Designing a nanobody against a Thermoprotei phosphoesterase

The starting design is a nanobody that sits with its CDR2 loop at the center of the interface, its framework against the target's N-terminal stretch and its CDR3 at one edge. The target is a phosphoesterase from Thermoprotei, or possibly one domain of it.

Target sequence: MFLTSLYHYFREFKLKVVIVSDSHDNLLNVGKFAAYVTSIGVDLIIHLGDYVSPFTLKKFLSLNVRLLGVFGNNDGDKLLLLKSLGDIGVIYDAPLETDIDGFKTLLLHGFGSRELTEKVVRYLANSSGYDLILYGHTHTYNVEKYGSTVVVNPGTLSGYLAEYPTIAVFDTKDLSISIIDIDSHKVIKNIILK

Starting nanobody: QVQLVESGGGLVQPGGSLRLSCAASGFISGINSMGWYRQAPGKQRELVARFLLGLIKQYADSVKGRFTISGDNAKNTVYLQMNSLKPEDTAVYYCNAASSPSGWRDDDEDYWGQGTQVTVSS

Predicted starting complex, target first:
């Protein structure tokens, strides 16, 4: 057990953020994720929903990396998940507006079908003032630019109904977002913001 | 126990600037958010700016682009830089530290400073 103090509380710039979604209690892939995150060093985990159990959530928190999350449609016992949060994790209902190193960011899970989710995200990207829109639910990774807005779906960590189990890494120092195959550690897709 | 002391308030003309400081002392365990709220006469207290998890910044729509929150780990201090001040910004500004931004845990802890007056008038 470590105690939180203000000595290292603020970290405002040059963040490495890992974005993950739809882990669905796949403990093998959570283990691969944990090893990868440890190897590259990250400041923040963003989890876009469908954890699903407290056991899986506790494994993410055991990395001692700050976790910001939103709930997904398969997170049936939200109170149990909230009771499992430590000092370094918070989970909100989507949508959640936030700011990551000056990037105005919207966190979502999804909206019904895969097709409807992609449609709504596309509408928001074309009409909103966000720099980033992060979403999950579809189990299909996506990184696309719409003018000054970038939409990101990290895909599914579970690998279920997907070609690869994937995550995304956002490095605010070099302004890169990469989709990573968690099995091979290969960059599947990359985009530079701006 | 956490103690929060605000300073930097005052009287300023429209278009002016002020910098608020909130010095924190005591033992801080489980603090998920830290930042600034304000309360104008006859109105409810409202969020102005806060850190979540010490690295994610949130701002009220009414202050975006004009106010900047920052922190200094060595001094255990949170700052609010307020530029382009308007009469509508007149309020008592409170520093807040909270263990849960949502407030749904039984042992949630909220800590508040005494407040500092900001008055914007010509």
């Amino acid at each position: 057990m470590f105690l939180t103090s203000l000595y290292h509380y603020f970290r405002e710039f040059k963040l490495k953020v890992v974005i993950v979604s739809d882990s669905h209690d796949n403990l093998l892939n959570v283990g691969k994720f944990a090893a990868y995150v440890t190897s590259i060093g990250v400041d923040l985990i963003i989890h876009l929903g469908d954890y699903v159990s407290p056991f899986t959530l506790k494994k993410f928190l055991s990395l001692n990396v700050r976790l910001l999350g939103v709930f997904g449609n398969n997170d049936g016992d939200k109170l149990l998940l909230l009771k499992s949060l430590g000092d370094i994790g918070v989970i909100y209902d989507a949508p959640l507006e936030t700011d990551i190193d000056g990037f105005k960011t919207l966190l979502l899970h999804g909206f019904g079908s895969r097709e409807l989710t992609e449609k709504v995200v596309r509408y928001l990207a074309n009409s909103s003032g966000y720099d980033l829109i992060l979403y999950g639910h579809t189990h299909t990774y996506n990184v696309e630019k719409y003018g000054s807005t970038v939409v990101v779906n990290p895909g599914t960590l579970s690998g279920y109904l997907a070609e690869y189990p994937t995550i995304a890494v956002f490095d605010t120092k070099d302004l890169s977002i990469s989709i990573i195959d968690i099995d091979s550690h290969k960059v599947i897709k990359n985009i530079i913001l701006k | 126990q956490v103690q929060l002391v605000e300073s930097g308030g005052g009287l300023v003309q429209p278009g002016g600037s002020l910098r608020l400081s909130c010095a924190a002392s005591g033992f801080i365990s489980g603090i998920n958010s830290m930042g600034w709220y304000r309360q104008a006469p006859g109105k409810q207290r409202e969020l102005v700016a806060r850190f979540l998890l010490g690295l994610i910044k949130q701002y009220a729509d009414s202050v975006k682009g004009r106010f900047t929150i920052s922190g200094d780990n060595a001094k255990n201090t949170v700052y609010l830089q307020m530029n382009s001040l308007k009469p509508e910004d007149t309020a008592v500004y409170y520093c807040n530290a909270a263990s849960s931004p949502s407030g749904w845990r039984d042992d949630d802890e909220d800590y508040w400073g005494q407040g500092t007056q900001v008055t914007v008038s010509s």

All structures and outcomes here are model predictions, untested by experiment. Numbering runs sequentially along each chain, without an antibody scheme. Each round makes swaps in the binder and compares the result with the reference, the best design so far.

In CDR2, binder L53 packs against target R66, L68, I88 and V90, while G54 makes backbone hydrogen bonds to target Y9 and R11. Is L53K/G54A likely to hurt the interaction? Yes, the predicted loss is large. No reliable pose emerges. A charge among hydrophobic neighbors may be costly, though this round cannot separate the swaps.

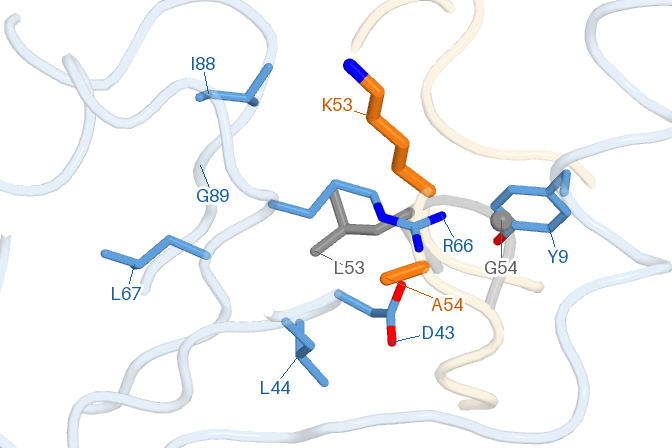
L53K/G54A near target Y9, L44, R66 and I88, with old side chains gray, new ones orange and target residues blue. Dashes in these pictures mark polar contacts in a single prediction; the discussion ignores those that don't recur across predictions.

Binder S29 in CDR1 only grazes target T4 and D87. Will S29K, paired with G54A at the backbone contact just described, let the binder engage more strongly? No, less strongly, by prediction. The placement is again uncertain. G54A is common to both rounds, making it a suspect without proving it responsible.

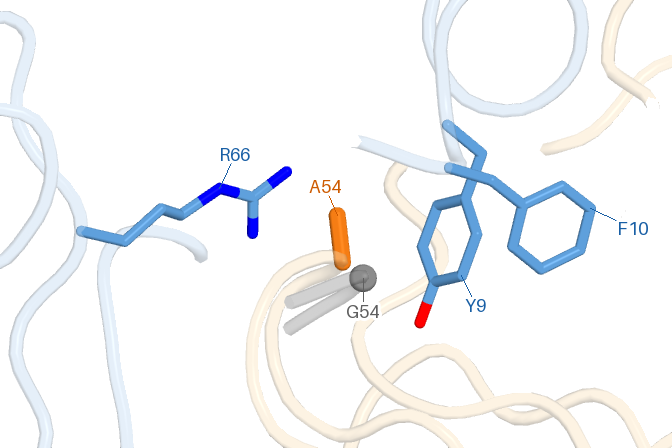
G54A beside target Y9, F10 and R66.

Binder S102 in CDR3 has no lasting target contact. What does S102G do to affinity? It is predicted to leave it about the same. The glycine merely brushes target V90, I91 and Y92, so little seems to depend on this side chain here.

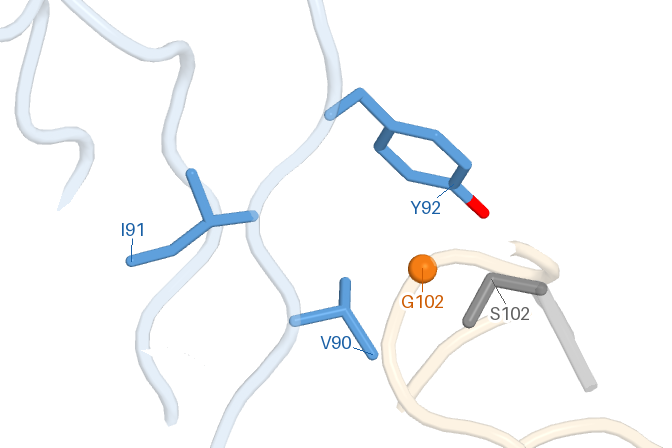
S102G beside target V90, I91 and Y92.

Binder L53 lies against the target's R66 and V90, and G54 against the backbone of its R11. Would L53W/G54M leave binding unaffected? Yes, essentially, in the model. The pose shifts: tryptophan covers target R66, L67 and I88 through V90, while methionine gives up the backbone bonds. A large hydrophobic pair can apparently be accommodated by rearranging.

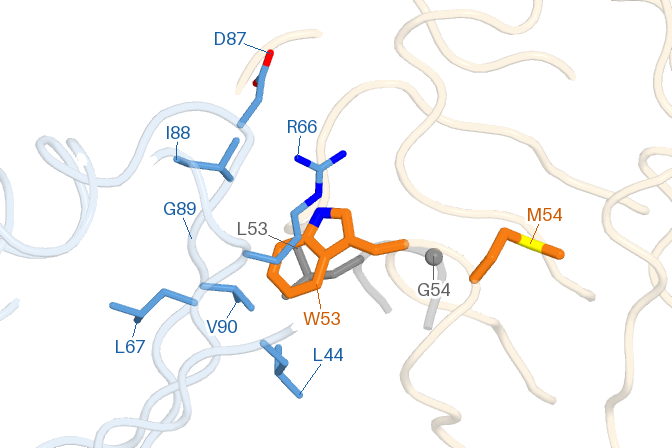
L53W/G54M near target R66, L67, I88 and V90.

Binder I28 skims target T4, and R105 in CDR3 skims target G86. Is I28L/R105Y likely to hurt? No, predicted binding stays about the same. Tyrosine rests on target L79 and L82, but leucine has no stable contact and binder N73 loses some hold on target Y7 and Y9. Gains and losses may cancel.

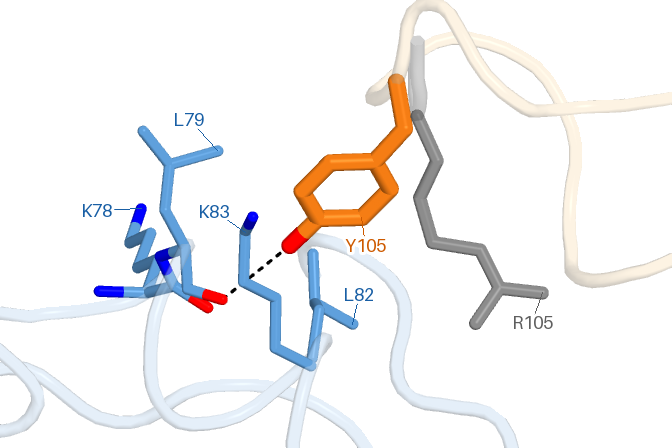
R105Y near target L79 and L82, with the old binder overlaid on the new pose.

Binder L55 in CDR2 nestles against target R11, L44 and R66. Will L55Y strengthen engagement? No, it is predicted to weaken it. The model finds no dependable pose, so no contacts explain the result; perhaps the larger ring fits poorly in this version of the binder.

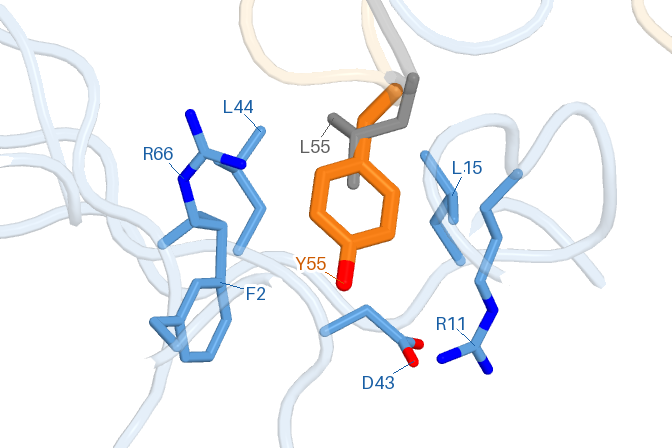
L55Y among target R11, L15, D43, L44 and R66.

In CDR3, binder P101 rests on target V90, and G103 has no consistent partner. What does P101R/G103S do to affinity? It raises predicted affinity, and this design becomes the reference. R101 hydrogen-bonds to the backbone of target G86 and pairs backbone to backbone with I91, while S103 meets target Y92. Binder S100, S102 and W104 also gain contacts. Replacing proline frees a backbone NH, which may help the loop settle, but the credit belongs to the pair.

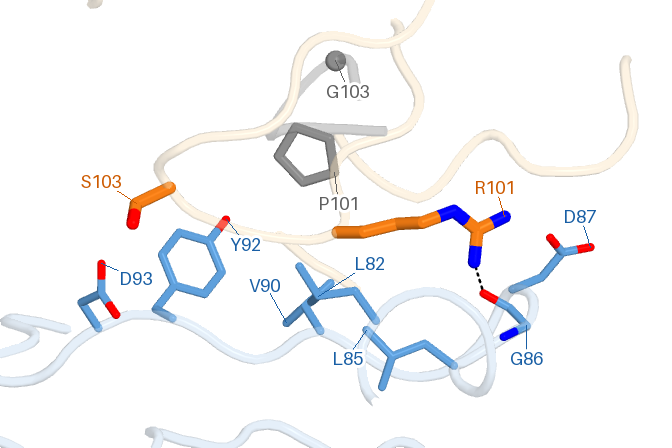
P101R/G103S near target G86, V90 and Y92, with the old binder overlaid on the new pose.

Binder G54 still pairs with the backbone of target R11. Is it true that G54D would leave binding unaffected? No, predicted binding drops. Aspartate keeps that bond, touches target Y9 and forms a salt bridge with target R66. However, binder N32 and S33 lose backbone bonds to target Y9, and K57 loses one to target D99. The salt bridge seemingly fails to repay that disturbance.

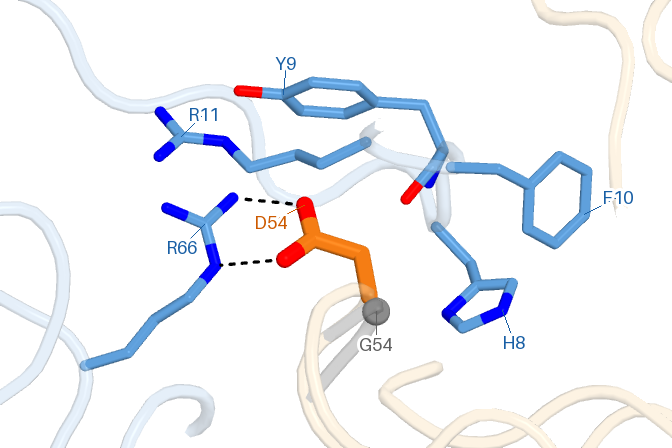
G54D near target Y9, R11 and R66.

Binder G30 hardly reaches target D87, whereas W104 packs against target F71, K78, L79 and L82 and hydrogen-bonds to D93. Is G30K/W104K likely to hurt? No, predicted binding is about level. K104 has no lasting contact, but K30 meets target D87 and binder S102 bonds to the backbone of target I91. Either these gains compensate or tryptophan matters less than its contacts suggest.

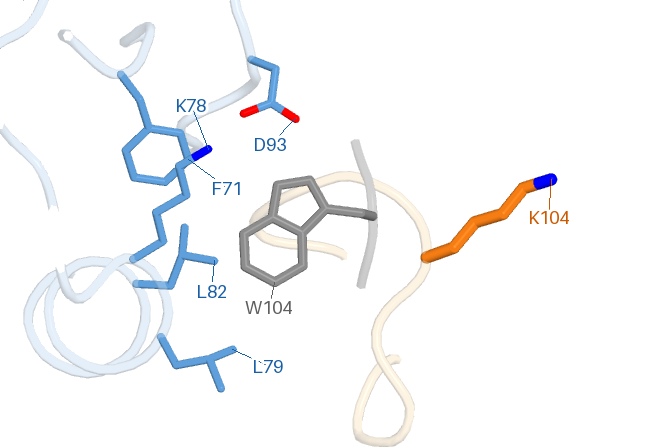
W104K near target F71, K78, L79, L82 and D93.

In CDR2, binder F51 lies on target F10 and E12, and L53 on target R66, I88 and V90. Will F51M/L53Q make the binder engage more strongly? No, far less strongly, the model predicts. No credible pose remains. Losing an aromatic contact, putting a polar amide against hydrophobic residues, or both could be responsible.

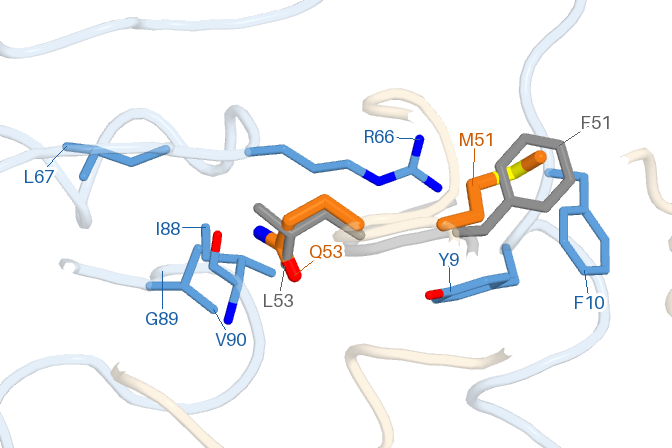
F51M/L53Q near target F10, R66, I88 and V90.

Binder D108 in CDR3 makes no regular contact with the target. What does D108Y do to affinity? Predicted affinity hardly moves. Tyrosine finds no partner either, probably because this position lies outside the interface, although binder K57 loses contacts with target T98 and D99.

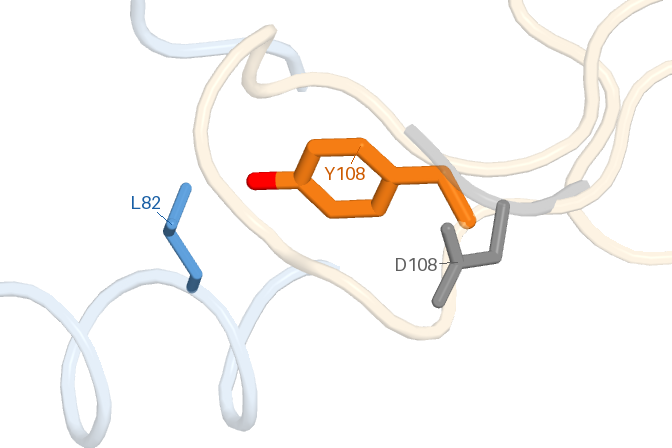
D108Y and target L82, with the old binder overlaid on the new pose.

Binder L52 in CDR2 leans on target Y92, and L55 on target R11, L44 and R66. Would L52I/L55Y leave binding unaffected? No, predicted binding rises, giving a new reference. I52 stays on target Y92, while Y55 keeps the leucine's partners and adds target L15 and D43. Some hydrogen bonds to target Y9 and Y92 disappear. Since L55Y alone fared worse earlier, the ring's value probably depends on context: I52, the altered CDR3, or both.

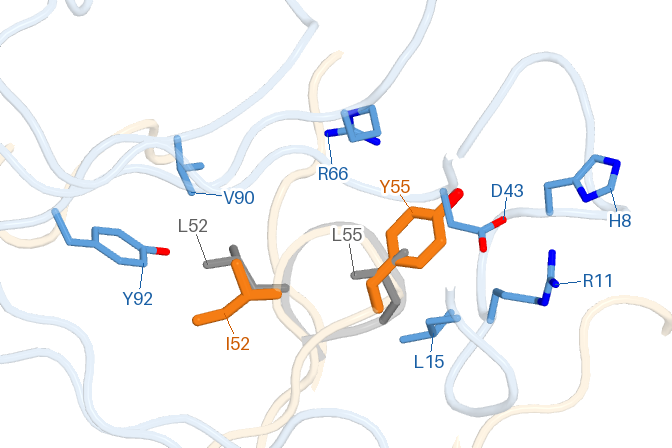
L52I/L55Y near target R11, L15, D43, R66 and Y92.

Binder I56 in CDR2 touches target L44, L68, T98 and I100. Is I56V likely to hurt? No, it is predicted to help, and it joins the reference. Valine keeps all those partners except L44, and binder A24 now reaches target L6. The smaller side chain may relieve crowding, though the contacts alone do not explain the gain.

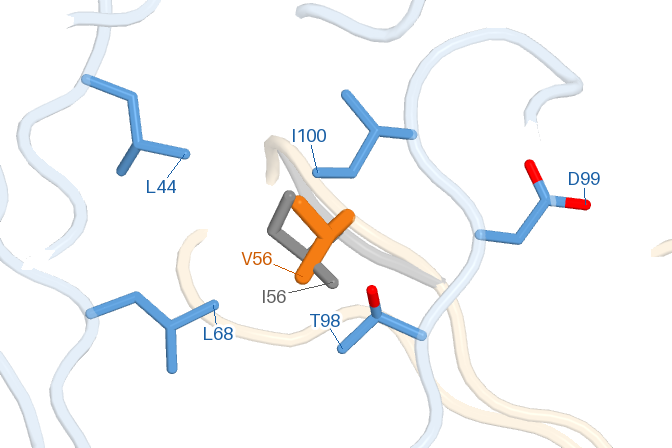
I56V among target L44, L68, T98 and I100.

Binder Y55 packs against target R11, L15, D43, L44 and R66 and hydrogen-bonds to the D43 backbone. Will Y55Q strengthen engagement? No, predicted binding is much weaker. The model cannot place the binder reliably. Glutamine can form hydrogen bonds too, so the missing ingredient is probably nonpolar bulk.

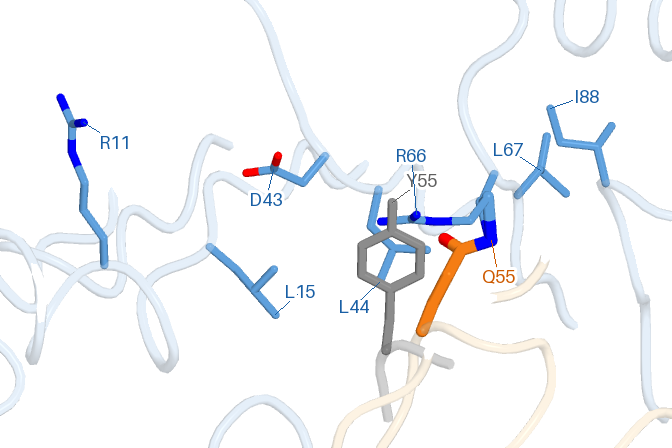
Y55Q among target R11, L15, D43, L44 and R66.

Binder Y59 in CDR2 grazes target D99, while S103 touches target Y92 and bonds to the backbone of D93. What does Y59R/S103Y do to affinity? It reduces predicted affinity. R59 still only grazes D99, and Y103 keeps Y92 but loses the bond. Binder Y55 also loses its hold on target D43 and L44, suggesting that the disturbance reaches the center of the interface.

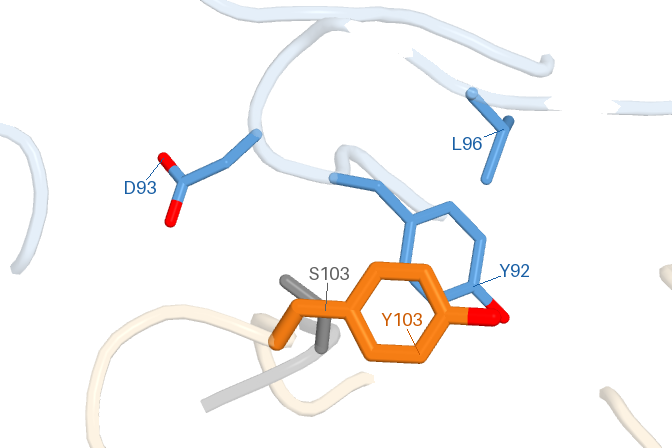
S103Y near target Y92, D93 and L96.

Binder L53 now sits against target R66, L68, G89 and V90. Would L53K alone leave binding unaffected? No, predicted binding falls sharply. No trustworthy pose is found, and this time the swap is isolated. Lysine probably brings an unwelcome charge to a hydrophobic patch beside the positive R66.

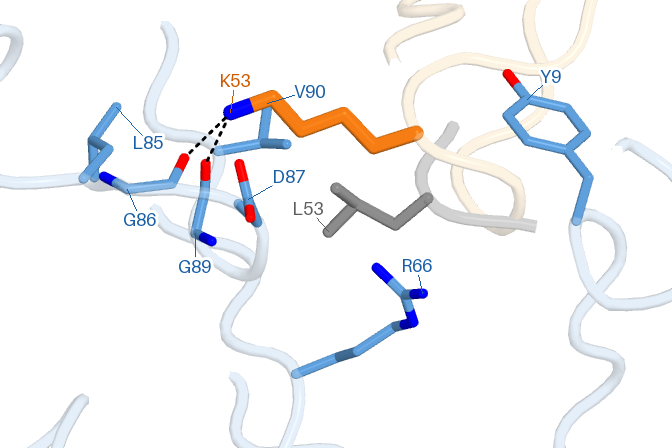
L53K near target R66, G89 and V90.

Binder Y59 remains at the fringe by target D99, and S102 now touches target L82. Is Y59I/S102Y likely to hurt? Yes, the model predicts a loss. I59 has no stable contact, Y102 meets target L79 instead, and binder Y55 again loses target D43 and L44. Both rounds replacing Y59 share this pattern, so it may support CDR2, though each also adds a tyrosine to CDR3.

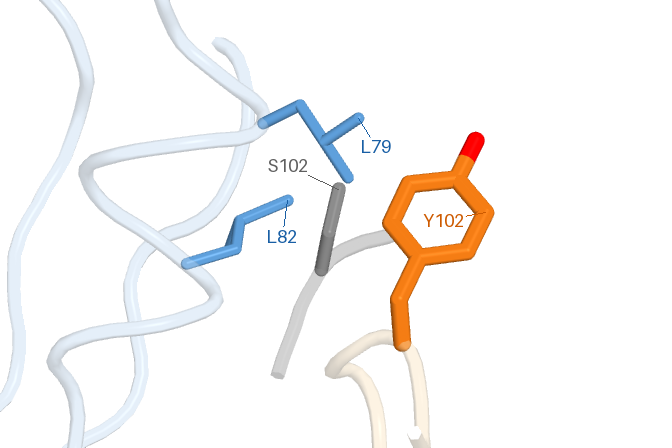
S102Y near target L79 and L82, with the old binder overlaid on the new pose.

Binder N32 in CDR1 hydrogen-bonds to target R66 and touches V90, while Y55 lies among target R11, L15, D43, L44 and R66. Will N32G/Y55G let the binder engage more strongly? No, the prediction is for far weaker binding. No convincing pose survives. Two glycines remove contacting side chains and may loosen both loops, but their separate costs are unknown.

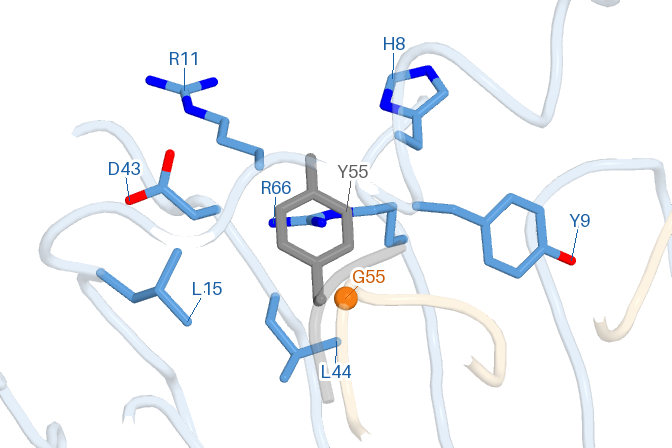
Y55G among target R11, L15, D43, L44 and R66.

The best design overall carries L52I/L55Y/I56V/P101R/G103S. It has a confidently modelled interface and far better predicted binding than the start.

Final nanobody: QVQLVESGGGLVQPGGSLRLSCAASGFISGINSMGWYRQAPGKQRELVARFILGYVKQYADSVKGRFTISGDNAKNTVYLQMNSLKPEDTAVYYCNAASSRSSWRDDDEDYWGQGTQVTVSS

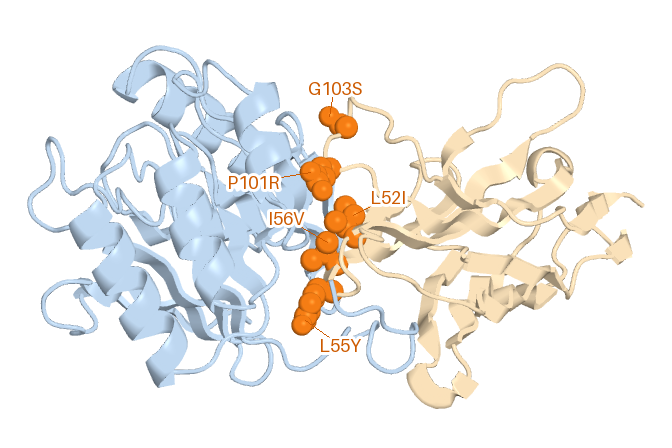
The whole final complex, target pale blue and binder pale orange, with side chains that differ from the start as orange spheres.

For this target, the predictions favor a hydrophobic CDR2 core. Binder position 53 suits a nonpolar side chain, such as leucine, against target L68 and V90. Position 55 suits tyrosine between target R11, L44 and R66, at least alongside I52 and the revised CDR3. Position 56 prefers valine to isoleucine against target L68, T98 and I100. Glycine is the safest choice at 54, where the backbone pairs with target R11.

Around that core, the predictions favor R101 and S103 together, bonding to the target backbone at G86, I91 and D93. Binder F51 and N73 hold the region around target F10, though neither is tested alone, and W104 appears replaceable in at least one combination. The models argue against lysine at 53, aspartate at 54 and glutamine at 55. With less certainty, because the swaps come in pairs, they also disfavor glutamine at 53, alanine at 54, glycine at 55, and replacing Y59 while putting tyrosine at 102 or 103.